Recognition of an aldolase by a nanobody

The target is 2,4-dihydroxyhept-2-ene-1,7-dioic acid aldolase from Chitinibacteraceae, or possibly one domain of it. The site spans a helix, neighboring strands and a loop, and it mixes aromatic side chains with charged ones.

Target sequence: MPAAHATVMTPDGARFLFKLCKHFAKKIPVEFDERHGRAAFAFGHCTLTATDESLRFDCVSDSDEALARLQSVVVDHLALMTRANPLPVAWIAGA

Starting nanobody (VHH): EVQLVESGGGLVQPGGSLRLSCAASGFSFEYSILSWVRQAPGKGLEWIGRIKVLGETNYNPSLESLVTISRDNSKNTLYLQMNSLRAEDTATYYCARDRLPPSGSGFVYVMAVWGQGTTVTVSS

This is the structural model for those sequences.
Amino acid sequence: MPAAHATVMTPDGARFLFKLCKHFAKKIPVEFDERHGRAAFAFGHCTLTATDESLRFDCVSDSDEALARLQSVVVDHLALMTRANPLPVAWIAGA
Amino acid sequence: EVQLVESGGGLVQPGGSLRLSCAASGFSFEYSILSWVRQAPGKGLEWIGRIKVLGETNYNPSLESLVTISRDNSKNTLYLQMNSLRAEDTATYYCARDRLPPSGSGFVYVMAVWGQGTTVTVSS
Repeated sequence: MPAAHATVMTPDGARFLFKLCKHFAKKIPVEFDERHGRAAFAFGHCTLTATDESLRFDCVSDSDEALARLQSVVVDHLALMTRANPLPVAWIAGA
Repeated sequence: EVQLVESGGGLVQPGGSLRLSCAASGFSFEYSILSWVRQAPGKGLEWIGRIKVLGETNYNPSLESLVTISRDNSKNTLYLQMNSLRAEDTATYYCARDRLPPSGSGFVYVMAVWGQGTTVTVSS
């Protein structure tokens, strides 16, 4: 199954995880705590993992098109939260 | 440094009600999943229920009609409301901080940190 992951370096990983998961939970099934989140989109699954210094995204989808759509959702929503201090996202293919 | 301190236990008559409190410190309470468990004298641990980060609750089906879990993030406090208490509800009640398991592990929460407990005695 197509997969990609990315790690964003930030001391605010738990805060961004909370904001992203709270937002996604309005529309899709989401479970989360301070360190882990799991979001079940119609087009794929995203796992979020926060440490004191990072936020990691793990995305899995049924197709390359669905994966690209999921990656765009992640990037776009993170960008809305980081306009003052942009956090670049570099995707690595695979799990 | 992580602390959970239960309070509100005591002697209560059958049919009565009681609210337990759990004061938390040393961690991000508002980002945490929290549970109540109890242990009757001479028995194993019995999970009562949990409250998730956004306030959704899950209860042990055998206790669901008797208990309500709530949280107040402004006070870093977890609550357990118990109604229609019976002698078998006599136990030490603990609060615990849950953690979401890694993905692919199934749907299991791990209770990582525990309080010292507060004792509830239901007797005439």

Residues are numbered sequentially along each chain, not by an antibody scheme. All structures here are computed, and the effects on binding are estimates drawn from them that no experiment has tested.

At the outset, binder Tyr31 in CDR1 and Val53 and Leu54 in CDR2 gather around target Phe18. Binder Lys52 and Tyr109 engage target Glu31, while binder Arg97 forms a salt bridge with target Glu34. Leu100 and Phe107 of CDR3 lie against the target's strands. Each mutant is made from, and compared with, the working design, meaning the best nanobody so far.

1. Ser103Asp, in CDR3, is predicted to be harmless but brings no gain. The serine only grazes target Arg38, and the aspartate, despite its complementary charge, finds no lasting partner. The swap is not kept.

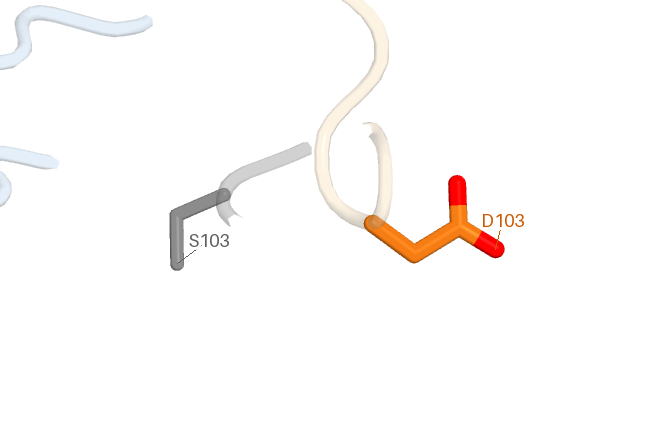
Ser103Asp, with the old binder laid onto the new pose; close-ups show the old side chain in gray, the new in orange and target residues in blue, though none is near enough here. These views use one predicted model apiece and draw its polar contacts as dashes; a bond that most other predictions lack is treated as absent in the text.

2. Ile33Ala, in CDR1, is expected neither to help nor to hurt. The isoleucine rests against target Asp33, and the shorter alanine gives up that contact, which therefore seems to contribute little. The working design is unchanged.

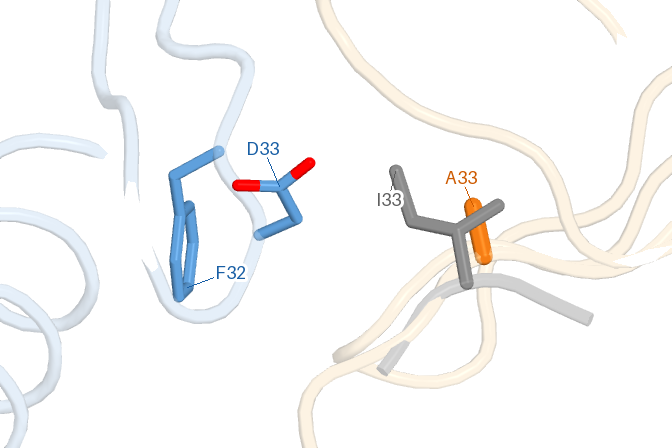
Ile33Ala beside target Phe32 and Asp33.

3. Tyr31Asn in CDR1 with Arg99Lys in CDR3 gives a poorer predicted binder. The tyrosine lies against target Phe18 and Glu34 and shares a main-chain hydrogen bond with the latter, while the arginine just reaches target Asp33. The mutant cannot be placed reliably on the target. Lost aromatic packing is a plausible cause, but the effects of the swaps cannot be separated.

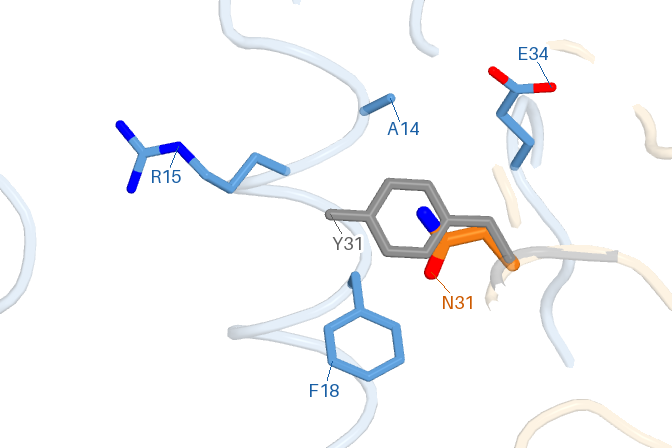
Tyr31Asn, laid onto the earlier pose, with target Ala14, Arg15, Phe18 and Glu34.

4. Leu54Lys, in CDR2, is predicted to be very harmful. The leucine sits among target Phe18, Lys22 and Phe32, whereas the mutant has no dependable binding geometry. A positive charge is probably unwelcome beside nonpolar rings and another lysine.

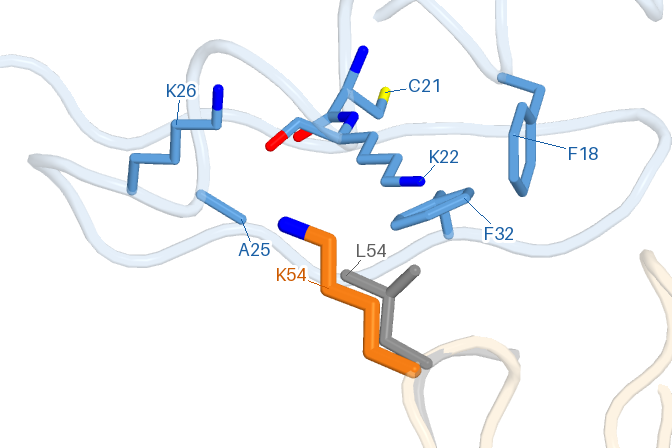
Leu54Lys, laid onto the earlier pose, with target residues including Phe18, Lys22 and Phe32.

5. Ser103Ala leaves predicted binding about where it was. A glancing contact with target Arg38 gives way to packing of the methyl group against target Thr47. The exchange appears to be even, and it is not adopted here.

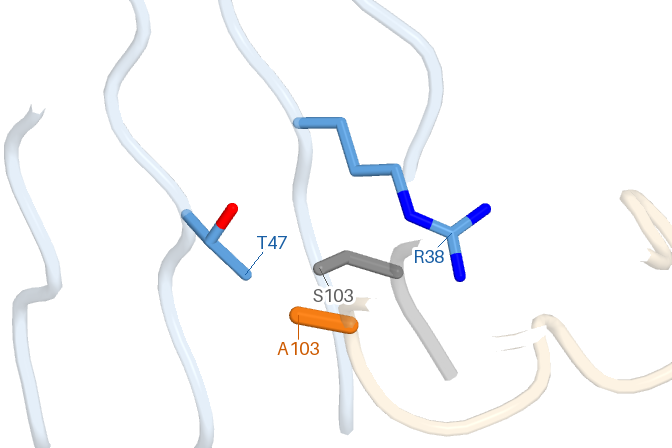
Ser103Ala with target Arg38 and Thr47.

6. Tyr31Trp with Leu100Val is expected to hurt severely. The leucine touches target Glu31, Phe32, His36 and Arg38 and makes a backbone hydrogen bond to target Asp33. Valine may be too short for this surface, or tryptophan too bulky for the tyrosine's place by target Phe18. The mutant's placement is uncertain, so neither explanation can be singled out.

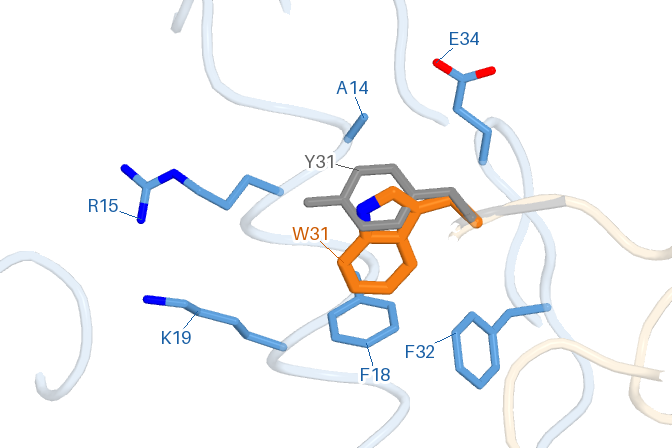
Tyr31Trp, laid onto the earlier pose, with target residues including Arg15, Phe18 and Glu34.

7. Arg99Trp is predicted to be harmful. It replaces a flexible cation near target Asp33 with a large neutral ring, and no trustworthy complex emerges. The old contact is too faint to explain the result.

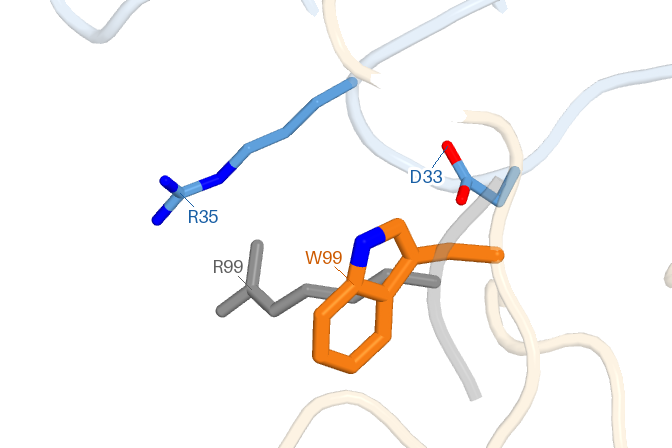
Arg99Trp near target Asp33 and Arg35.

8. Lys52His, in CDR2, yields a far poorer predicted binder. The lysine lies along target Glu31 and forms a salt bridge with it. Histidine is shorter and mostly uncharged, so it probably cannot sustain that pairing, although the mutant's position on the target is unresolved. The starting nanobody remains the working design.

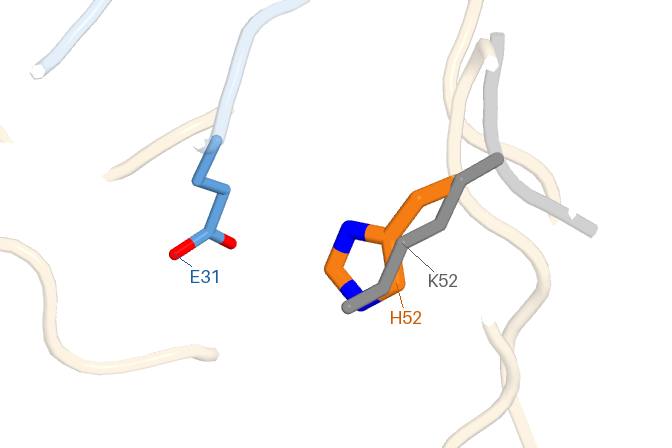
Lys52His with target Glu31.

9. Ser28Arg, in CDR1, is predicted to be helpful. Either side chain merely brushes target Glu34, but nearby binder Tyr31 gains packing against target Arg15. Attraction to the acidic loop or a small shift of CDR1 may be responsible. The swap enters the working design.

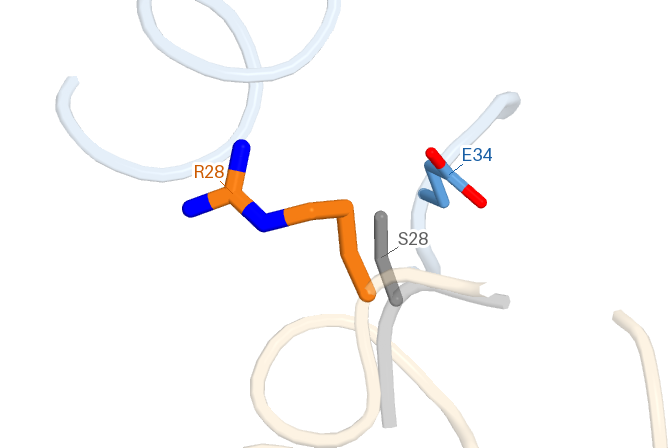
Ser28Arg near target Glu34.

10. Ser105Pro, in CDR3, gives a better predicted binder. Neither residue holds a contact with the target. Binder Phe107 picks up packing, and binder Tyr109 a hydrogen bond, with target Glu31, both interactions also seen at the outset, while binder Tyr31 leaves target Arg15. Proline restricts the backbone and may act through the shape of the loop. It is carried forward.

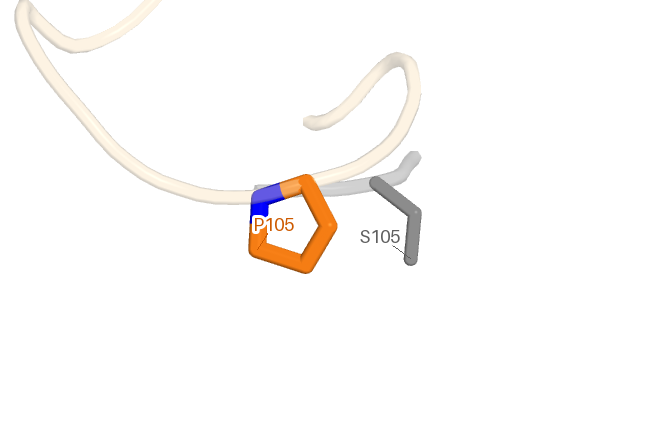
Ser105Pro, with no target residue close enough to draw.

11. Pro101Glu with Ser103Ala, both in CDR3, is expected to help greatly. The proline's backbone hydrogen bond to target Arg38 goes, as does the serine's light touch there, and neither new residue settles on the target. Instead, the backbone of binder Pro105 bonds to that arginine. Binder Leu100 gains packing against target Asp33 and trades packing against target His36 for a backbone hydrogen bond to it. The loop seems to reseat itself. Ser103Ala was neutral alone in an earlier background, but Pro101Glu is untested alone, so the gain belongs to the pair. Both join the working design.

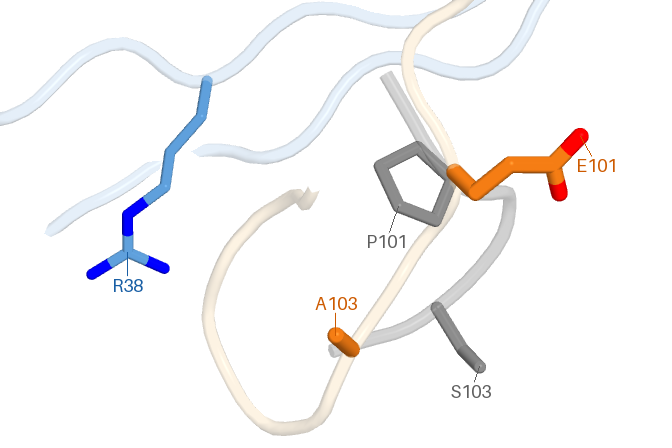
Pro101Glu and Ser103Ala with target Arg38.

12. Pro105Ser, a reversion, is predicted to be harmless. Serine keeps the backbone hydrogen bond to target Arg38, which needs no particular side chain, though binder Lys52 loses its packing against target Glu31. The remodeled loop may no longer depend on proline's stiffness. With nothing gained, the proline stays.

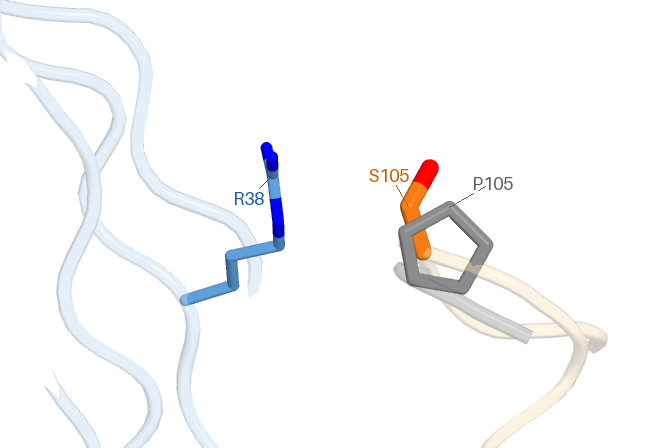
Pro105Ser with target Arg38.

13. Lys52His with Leu100Asn makes a much poorer predicted binder. Histidine loses both the salt bridge and the packing with target Glu31. Asparagine preserves the backbone hydrogen bonds to target Asp33 and His36 and still touches the former, but lacks leucine's packing against target Glu31 and Phe32. Lys52His was very damaging by itself earlier, so the cost of the asparagine is unknown.

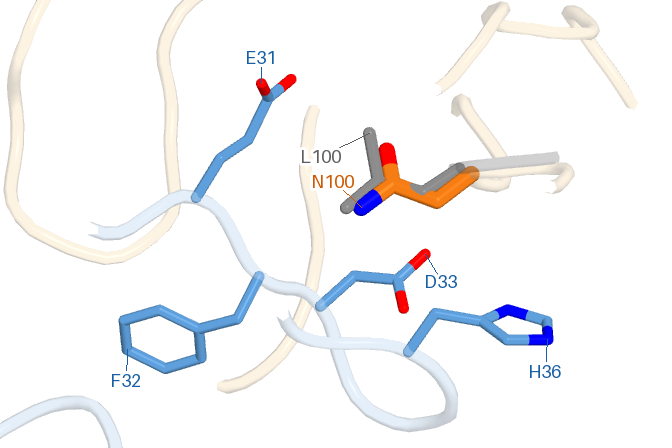
Leu100Asn among target Glu31, Phe32, Asp33 and His36.

14. Val53Leu in CDR2 with Tyr109Lys in CDR3 is expected to hurt. Leucine retains valine's contacts with target Phe18 and Phe32 and adds target Asp33. The new lysine replaces tyrosine's hydrogen bond to target Glu31 with a salt bridge, but binder Lys52 loses its own bridge and packing there. The lysines may compete for the carboxylate, although the larger leucine could also displace CDR2.

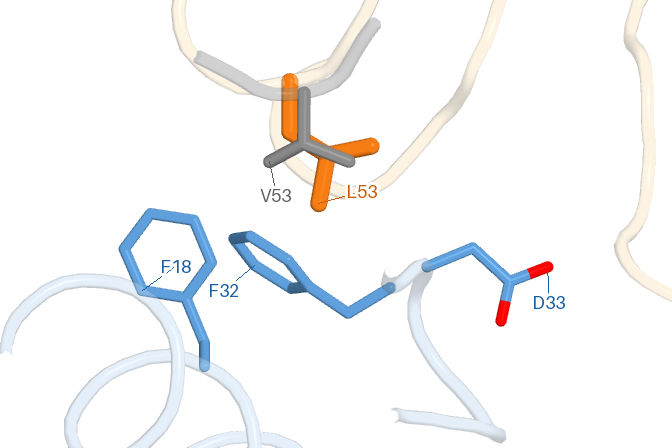
Val53Leu against target Phe18, Phe32 and Asp33.

15. Leu54Ser is predicted to be strongly harmful. In the working design the leucine leans on target Lys22 and Phe32, whereas serine scarcely reaches the phenylalanine. Taken with the lysine mutant at this position, the result suggests a need for nonpolar bulk.

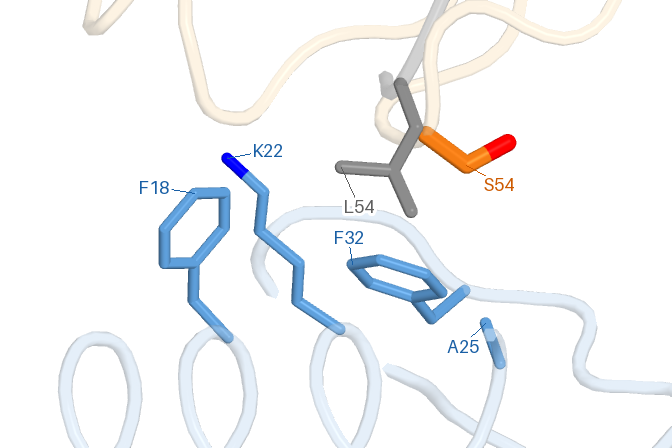
Leu54Ser with target Phe18, Lys22, Ala25 and Phe32.

16. Phe107Gln, in CDR3, is a poorer predicted binder. The ring covers target Glu31, His36, Gly37 and Arg38, and glutamine keeps only the last. Binder Lys52 also loses packing against target Glu31, while binder Arg28 gains it against target Glu34. A broad, flat ring apparently fits the strands better than a flexible amide.

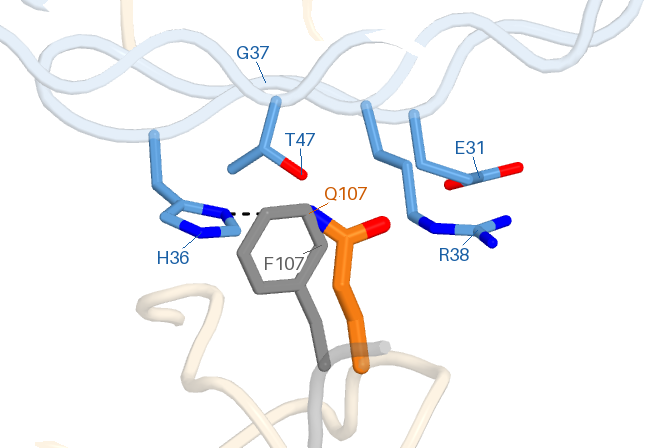
Phe107Gln with target Glu31, His36, Gly37, Arg38 and Thr47.

The best design overall is mutant 11, which carries Ser28Arg, Pro101Glu, Ser103Ala and Ser105Pro. It is a far better predicted binder than the starting nanobody, and its interface is modeled with confidence.

Final sequence: EVQLVESGGGLVQPGGSLRLSCAASGFRFEYSILSWVRQAPGKGLEWIGRIKVLGETNYNPSLESLVTISRDNSKNTLYLQMNSLRAEDTATYYCARDRLEPAGPGFVYVMAVWGQGTTVTVSS

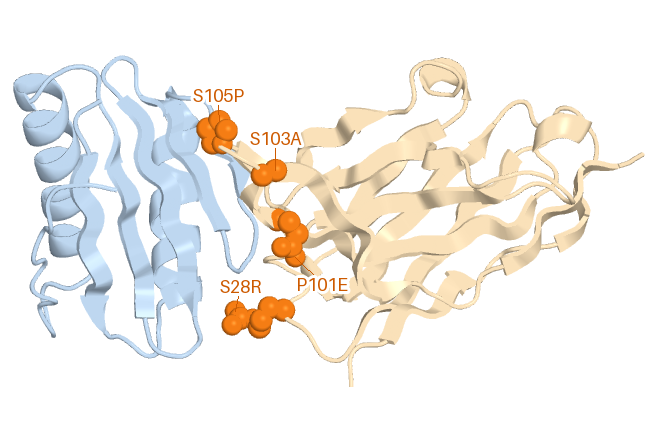
The whole final complex, with the target in pale blue, the binder in pale orange and the side chains that differ from the start as orange spheres.

Against this target, the predictions favor nonpolar packing beside well-placed charge pairs. The clearest preferences in the binder are a hydrophobic leucine at position 54 against target Lys22 and Phe32, a lysine at 52 to pair with target Glu31, and an aromatic ring at 107 across the strands. Binder Tyr31, Val53, Leu100 and Tyr109 also seem worth keeping, though the evidence comes only from paired swaps. The salt bridge from binder Arg97 to target Glu34 persists but is never probed.

The predicted gains arise around this core, from arginine at 28 and from CDR3 swaps that appear to adjust the loop, which ends with backbone hydrogen bonds to target Asp33, His36 and Arg38. Binder positions 33 and 103 tolerate the replacements tried. The predictions disfavor a charged or small polar residue at 54, histidine at 52, glutamine at 107, tryptophan at 99 and, more tentatively, a second lysine competing for target Glu31.